# Designing a minibinder for a cyanobacterial ferredoxin domain

How can one small protein fit a surface that is acidic at one edge, basic at the other and partly greasy in between? It must accommodate both kinds of charge while covering nonpolar groups that offer no hydrogen bonds. That is the problem at this site on a (2Fe-2S) ferredoxin domain-containing protein from unclassified Cyanobacteriota.

The target sequence, possibly one domain of the protein: MGCSNKIIVCTRGKSCKKKDSPKVFKRLKKLIEESELENVFKVSSSDCFGLCKHGPVVRLKPDGLSYGGVNKDDCGEILSRHAKRRKPIKRLLLKKAR

The starting design, a helical minibinder of 90 residues: SSKSKSKEAKMNRMMDLASEAYEKAEAKGDKDAVAIFDAFLDNPFEPENKKRFARAGKEIMGEKEAEEVLKIVEELASSPKIVKFFERFR

Modelled complex:
């Protein structure tokens, strides 16, 4: 049970760029900006987590949860559940790679 | 800034403690407490949610932690950005 307001989008891999990961990143930033919470919630981009085949990928820290197949329309639900300590969105949840 | 980090830390503390209370109530099968904590997690600044939390929180998490959570709610209630976030997002 960790405390985290960090949301990381994998945008820098070649595969992630093709799967609209930058659109997901932009949408999350826009929602946080519209809520005036840039200092409470941190959205960042990063290198590939080894999960780009499941992209767009969003990772929550420090919980370690990773979502895949994220649509820009899922971003509000992701933000809400993370902040409100709700259960993960099961349909998006990724298992660890072997 | 240190002011932003303090509010973030307090918000996280409040939500973590309330989430733990929710899980404890679930484990006990206390459906009334579960509903109260579910509503509190959705919007801790709604007066009725805060009132119901004050009673159920004492029973489930103890008076000290319940009082800590309620003090944080009062401190953050003066932050329009945080209050708007909970009102805007379900």
């Amino acid at each position: 049970m960790g405390c985290s307001n960090k949301i990381i989008v994998c945008t820098r891999g070649k595969s992630c760029k093709k799967k609209d990961s930058p659109k997901v990143f932009k949408r999350l930033k826009k929602l946080i900006e519209e809520s005036e919470l840039e200092n409470v919630f941190k959205v960042s981009s990063s290198d590939c987590f080894g999960l780009c085949k499941h992209g767009p990928v969003v990772r929550l820290k420090p919980d370690g949860l990773s979502y895949g197949g994220v649509n820009k329309d899922d971003c509000g639900e992701i933000l809400s559940r993370h902040a409100k300590r709700r259960k993960p969105i099961k349909r998006l949840l990724l298992k660890k790679a072997r | 800034s240190s002011k932003s980090k303090s509010k973030e830390a307090k918000m996280n503390r409040m939500m973590d403690l309330a989430s733990e209370a929710y899980e404890k109530a679930e484990a006990k099968g206390d459906k009334d407490a579960v509903a109260i904590f579910d509503a509190f997690l959705d919007n801790p600044f709604e007066p009725e949610n805060k009132k119901r939390f004050a009673r159920a929180g004492k029973e489930i998490m103890g008076e000290k932690e319940a009082e800590e959570v309620l003090k944080i709610v009062e401190e953050l209630a003066s932050s329009p950005k945080i209050v708007k976030f909970f009102e805007r997002f379900r």

Binding has not been measured, and every structure and outcome here comes from a structure prediction model. Each trial makes one or more swaps in the working design, the best so far, and is compared with it.

## Helix 1 and the target's basic loop

What happens when binder helix 1 takes M15Y and D16R? The predicted effect is strongly negative, and the swaps are dropped. The binder's M15 packs against target K84 and R85, and its D16 forms a salt bridge with R85, but the variant has no reliable bound structure. An arginine could repel R85 and a tyrosine could crowd it, though the trial cannot separate these possibilities.

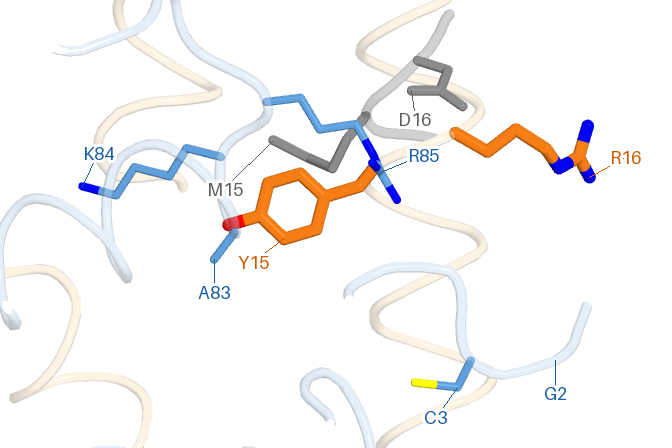
M15Y and D16R near target C3, K84 and R85, with old side chains gray, new ones orange and target residues blue. These views use one predicted model apiece and draw its polar contacts as dashes; only those that persist from model to model count as bonds in the text.

How does the binder fare with N12M, S19A and R90Q? Predicted binding is about the same, so the starting design stays. Binder position 12 trades a hydrogen bond to target R85 for packing on target N5 and V40. A19 lies against R85 as the serine did, Q90 only grazes target K84, and binder M15 loses touch with R85. The gains and losses may cancel.

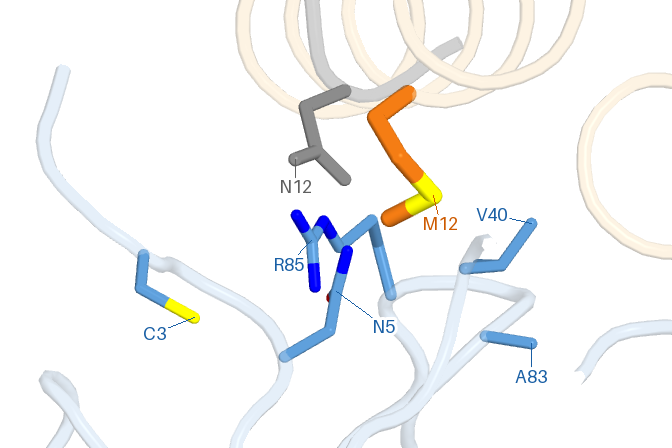
N12M with target N5, V40 and R85.

## The two ends of the binder

What follows from S4R, F86L and R88K? The predicted effect is neutral, and none is kept. In helix 1, the binder's new R4 reaches target E36. In helix 5, L86 still packs on target K84 and adds a backbone hydrogen bond to it, while K88 loses the arginine's salt bridge to target E34. Binder D42 also loses its salt bridge to K84, so neither ion pair appears essential here.

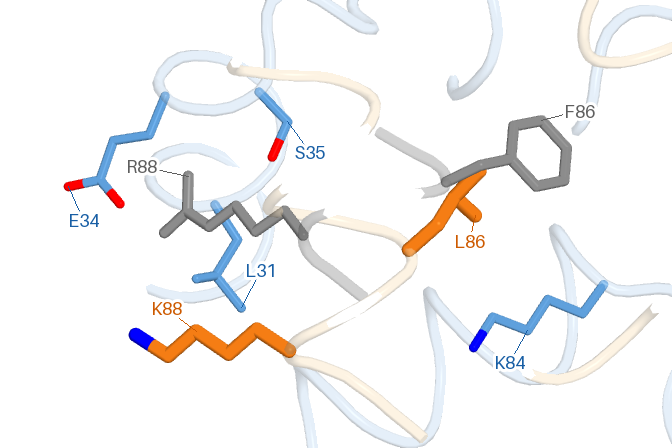
F86L and R88K with target L31, E34, S35 and K84.

What does F89Y do in the binder's tail loop? It leaves predicted binding essentially unchanged and is not adopted. Like the phenylalanine, the tyrosine rests on target G76 and S80 and keeps a backbone hydrogen bond to K84. It gives up target L31 and gains a backbone hydrogen bond to S80. There seems to be room for the hydroxyl, but no reward for it.

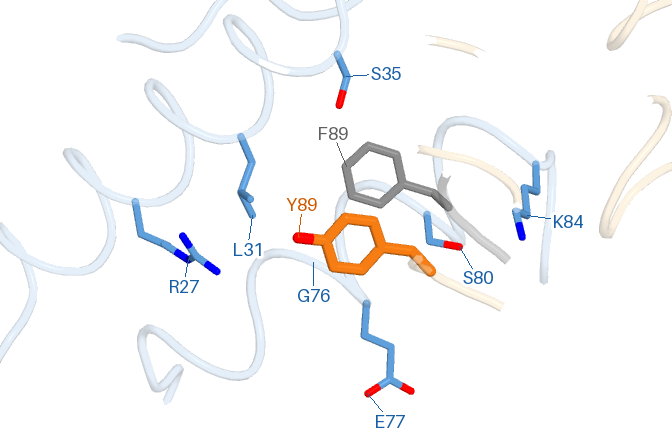
F89Y with target L31, G76, S80 and K84.

## The acidic loop and helix 2

What about M11L together with S79R? The pair is predicted to strengthen binding, and both swaps enter the working design. In helix 1, the binder's M11 only brushes target A83, whereas L11 packs on target V40. In the loop before helix 5, binder S79 has no lasting partner, whereas R79 forms a salt bridge with target E36. Leucine suits a nonpolar neighbor and arginine an acidic one, so either or both could supply the gain.

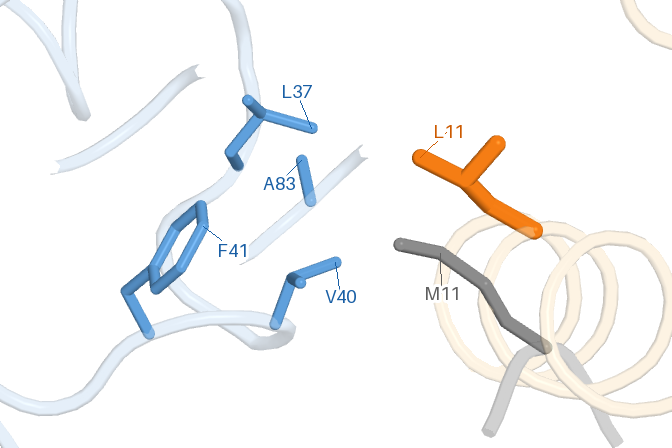
M11L with target L37, V40, F41 and A83.

How do the same positions respond to L11D and R79G? These swaps are predicted to weaken binding sharply and are discarded. No dependable complex emerges. Aspartate would put a charge where the binder's leucine meets target V40, and glycine has no side chain to pair with target E36. Both losses are plausible causes.

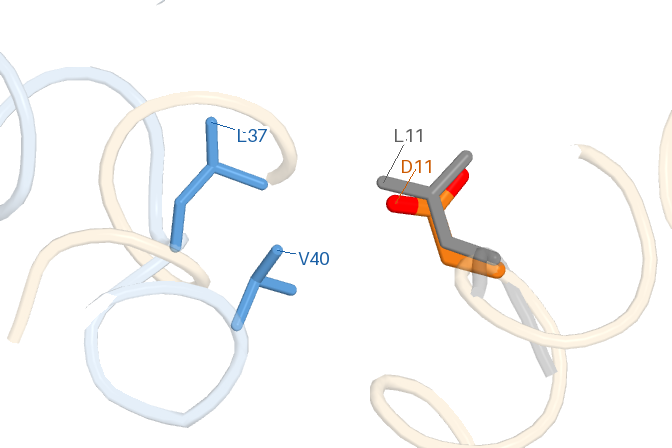
L11D beside target L37 and V40, with the variant laid onto the earlier design's pose.

Where do K5M, D42L and K81E lead? Their predicted effect is negative, and the working design stands. Binder position 5 loses only a glancing contact with target N39. In helix 2, L42 keeps the backbone hydrogen bond to target K84 and packs on R86, but cannot form the aspartate's salt bridges to them. In helix 5, E81 replaces a salt bridge to target E36 with like charges at close range. That repulsion is a reasonable suspect, though it is not tested alone.

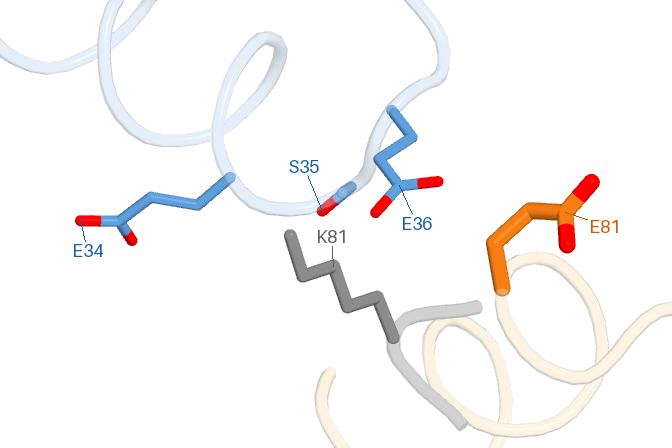
K81E with target E34, S35 and E36.

Does L41I in helix 2 make a difference? The predicted effect is negligible, so the leucine stays. Isoleucine packs on target K84 and R86, which the leucine hardly reaches, and binder F89 picks up target L31. However, binder F85 loses target A83, and binder F86 loses its backbone hydrogen bond to K84. The contacts appear to be redistributed without a net benefit.

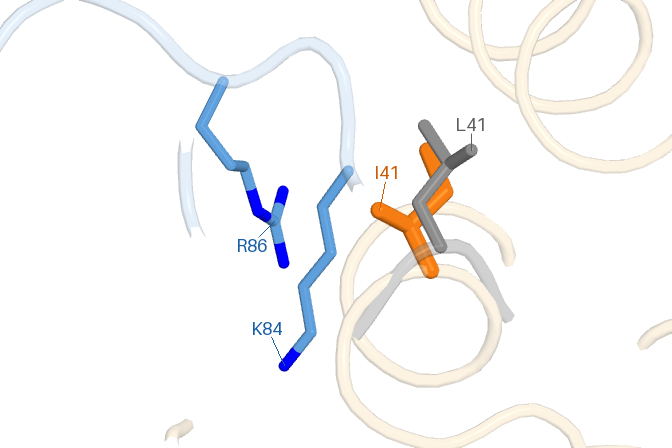
L41I with target K84 and R86.

What comes of K5N, near the start of helix 1? Predicted binding holds level, and the swap is not kept. The binder's lysine just skims target N39, and the asparagine makes no persistent contact. In this design the position seems peripheral.

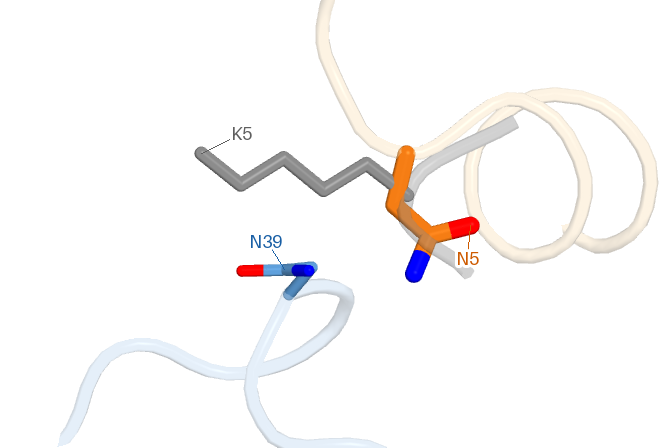
K5N near target N39.

## Helix 5 and the target's helices

What is the result of R79Q with F85H? The predicted effect is heavily negative, and neither is retained. The variant cannot be placed on the target with confidence. The binder's F85 sits among target S35, L37, L79, S80 and A83, a largely nonpolar patch that a smaller, polar histidine would probably fill poorly. Glutamine at binder position 79 also removes the charge that pairs with target E36, so the cause remains ambiguous.

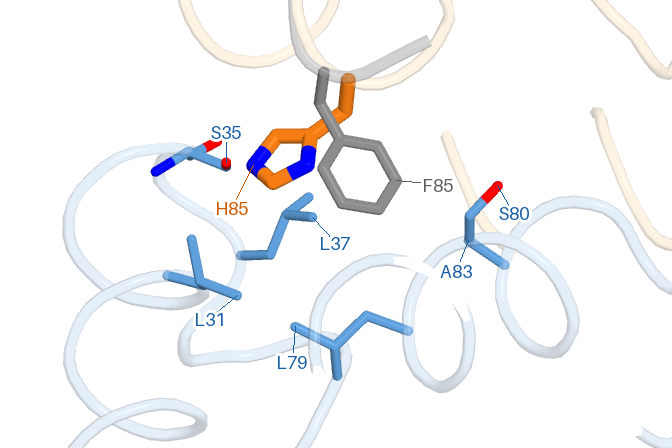
F85H among target S35, L37, L79, S80 and A83, with the variant laid onto the earlier design's pose.

And D16E, F85H and F89L together? Binding is predicted to weaken greatly, and the working design is unchanged. Again there is no trustworthy complex. Glutamate lengthens the acid that pairs with target R85, while the other swaps replace the phenyl rings lying on target L37 and L79 and on G76 and S80. The recurrence of F85H casts suspicion on the histidine without isolating it.

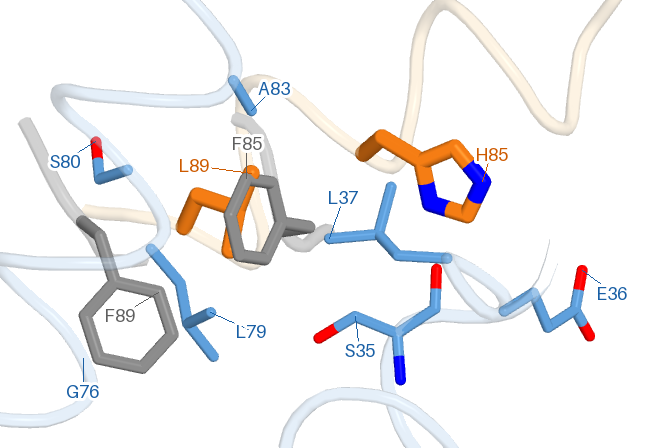
F85H and F89L with target L37, G76, L79, S80 and A83.

## Around the target's loops

What does E8Q in helix 1 bring? Its predicted effect is positive, and it joins the working design. The binder's E8 simply packs on target N39 and V40. Q8 keeps that packing, extends it to target L37, and hydrogen-bonds to the backbone of E36 and N39. An amide can donate hydrogen bonds where a carboxylate cannot, which probably explains the gain, along with the removal of negative charge beside an acidic loop.

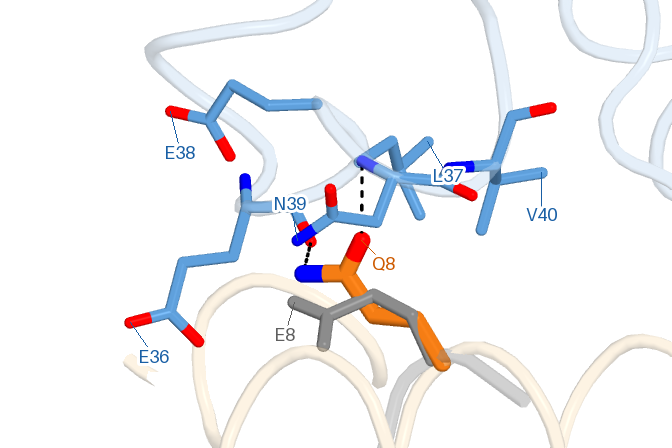
E8Q with target E36, L37, E38, N39 and V40.

How do D38N, L41H and K81E turn out? The set is predicted to weaken binding severely and is left behind. It yields no credible bound arrangement. The binder's D38 would lose the charge that pairs with target R86, H41 would bring a polar ring near target K84 and R86, and E81 would face the acidic target E36. Any of these could contribute.

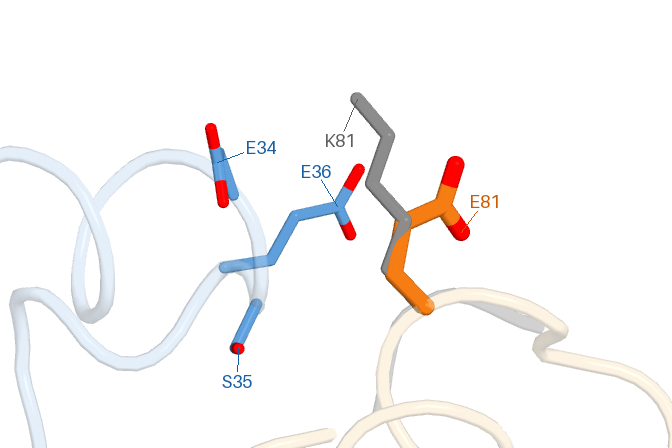
K81E near target E34, S35 and E36.

What if K81I is made alone? The predicted effect is negative, so the lysine remains. Isoleucine packs on target S35 and E36 just as lysine does, and binder F89 even gains packing on target S80. The contacts therefore do not explain the loss. A preference for positive charge near the target's acidic loop would fit both this result and the K81E trials.

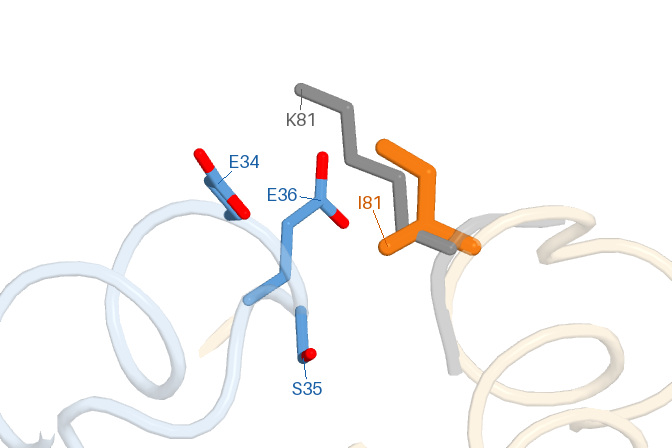
K81I with target E34, S35 and E36.

What about F89L by itself? It is predicted to weaken binding and is not carried forward. Leucine keeps the backbone hydrogen bonds to target S80 and K84, but its packing shifts from target L31 and G76 to G76 and S80. Tyrosine also lost L31 without penalty, so the likelier explanation is that a broad aromatic ring covers this surface better.

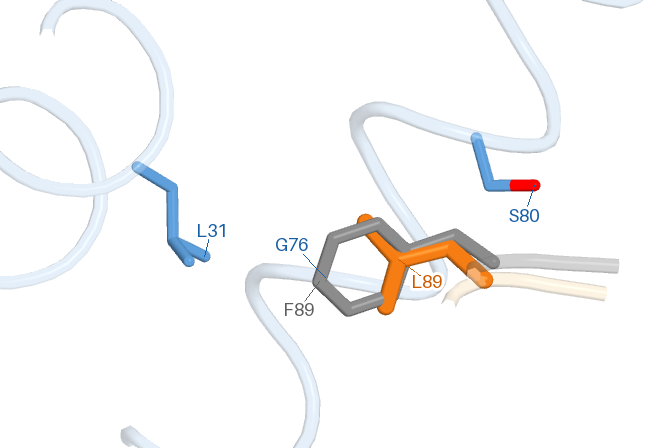
F89L with target L31, G76 and S80.

What happens with N12M, L41F and D42N? Together they are predicted to strengthen binding, and all three enter the working design. The binder's M12 packs on target V40 and gives up the asparagine's hydrogen bonds to R85. Its F41 only grazes target K84, while N42 replaces salt bridges to target K84 and R86 with hydrogen bonds. Elsewhere, binder Q8 gains a hydrogen bond to the backbone of target E38, L11 settles on V40, and D16 loses its salt bridge to R85. A closer fit around V40 may outweigh the lost ion pairs, but no single swap can be credited, and N12M brought no gain in its earlier combination.

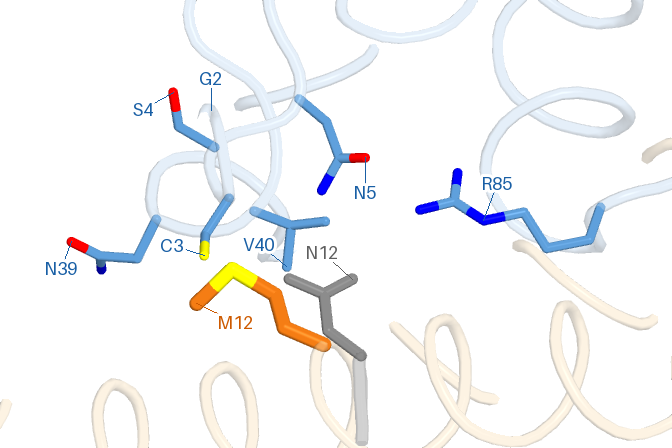
N12M with target N5, N39, V40 and R85.

What do K5N and F86L do in combination? The predicted effect is strongly negative, and both are dropped. No reliable complex forms in the model. The binder's K5 is only lightly in touch with target N39, while its F86 packs on target K84 and makes a backbone hydrogen bond to it. Each swap was tolerated in an earlier design, and the contacts do not account for the difference. Tolerance apparently depends on the surrounding sequence.

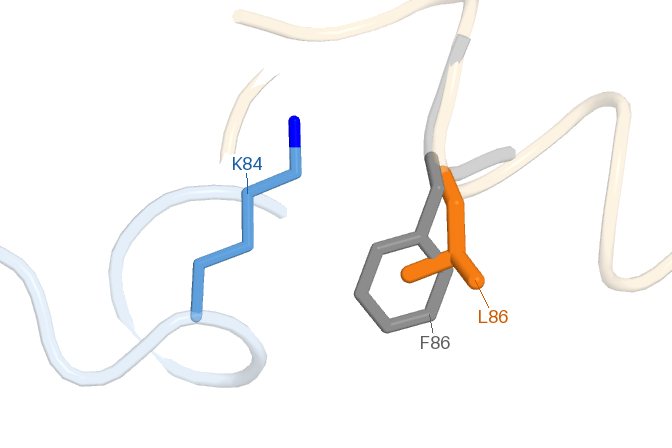
F86L beside target K84.

## The whole interface

The best design overall carries E8Q, M11L, N12M, L41F, D42N and S79R, and its predicted binding is far stronger than that of the starting design.

Its sequence: SSKSKSKQAKLMRMMDLASEAYEKAEAKGDKDAVAIFDAFFNNPFEPENKKRFARAGKEIMGEKEAEEVLKIVEELASRPKIVKFFERFR

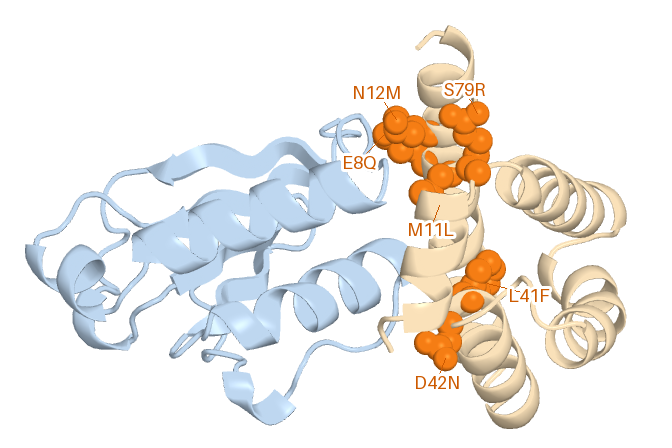
The final complex, with the target pale blue, the binder pale orange and side chains that differ from the start shown as orange spheres.

So what does this target want from a binder? At its acidic loop, the predictions favor a neutral amide at binder position 8 to hydrogen-bond with the target backbone, and positive side chains at 79 and 81 near target E36. They favor nonpolar residues around target V40, supplied by binder L11, M12 and M15. Against the target's helices, they favor phenylalanine at binder position 85 and an aromatic ring at 89. At the basic edge, the best model has binder F86 on target K84, D38 paired with R86, and N42 hydrogen-bonding to both, so not every charge needs an opposite partner.

The clearest swaps to avoid are isoleucine at binder position 81 and leucine at 89, each predicted to weaken binding on its own. Acids at 11 or 81, histidine at 85, arginine at 16 and loss of the arginine at 79 also look unfavorable, although that evidence comes only from combined swaps.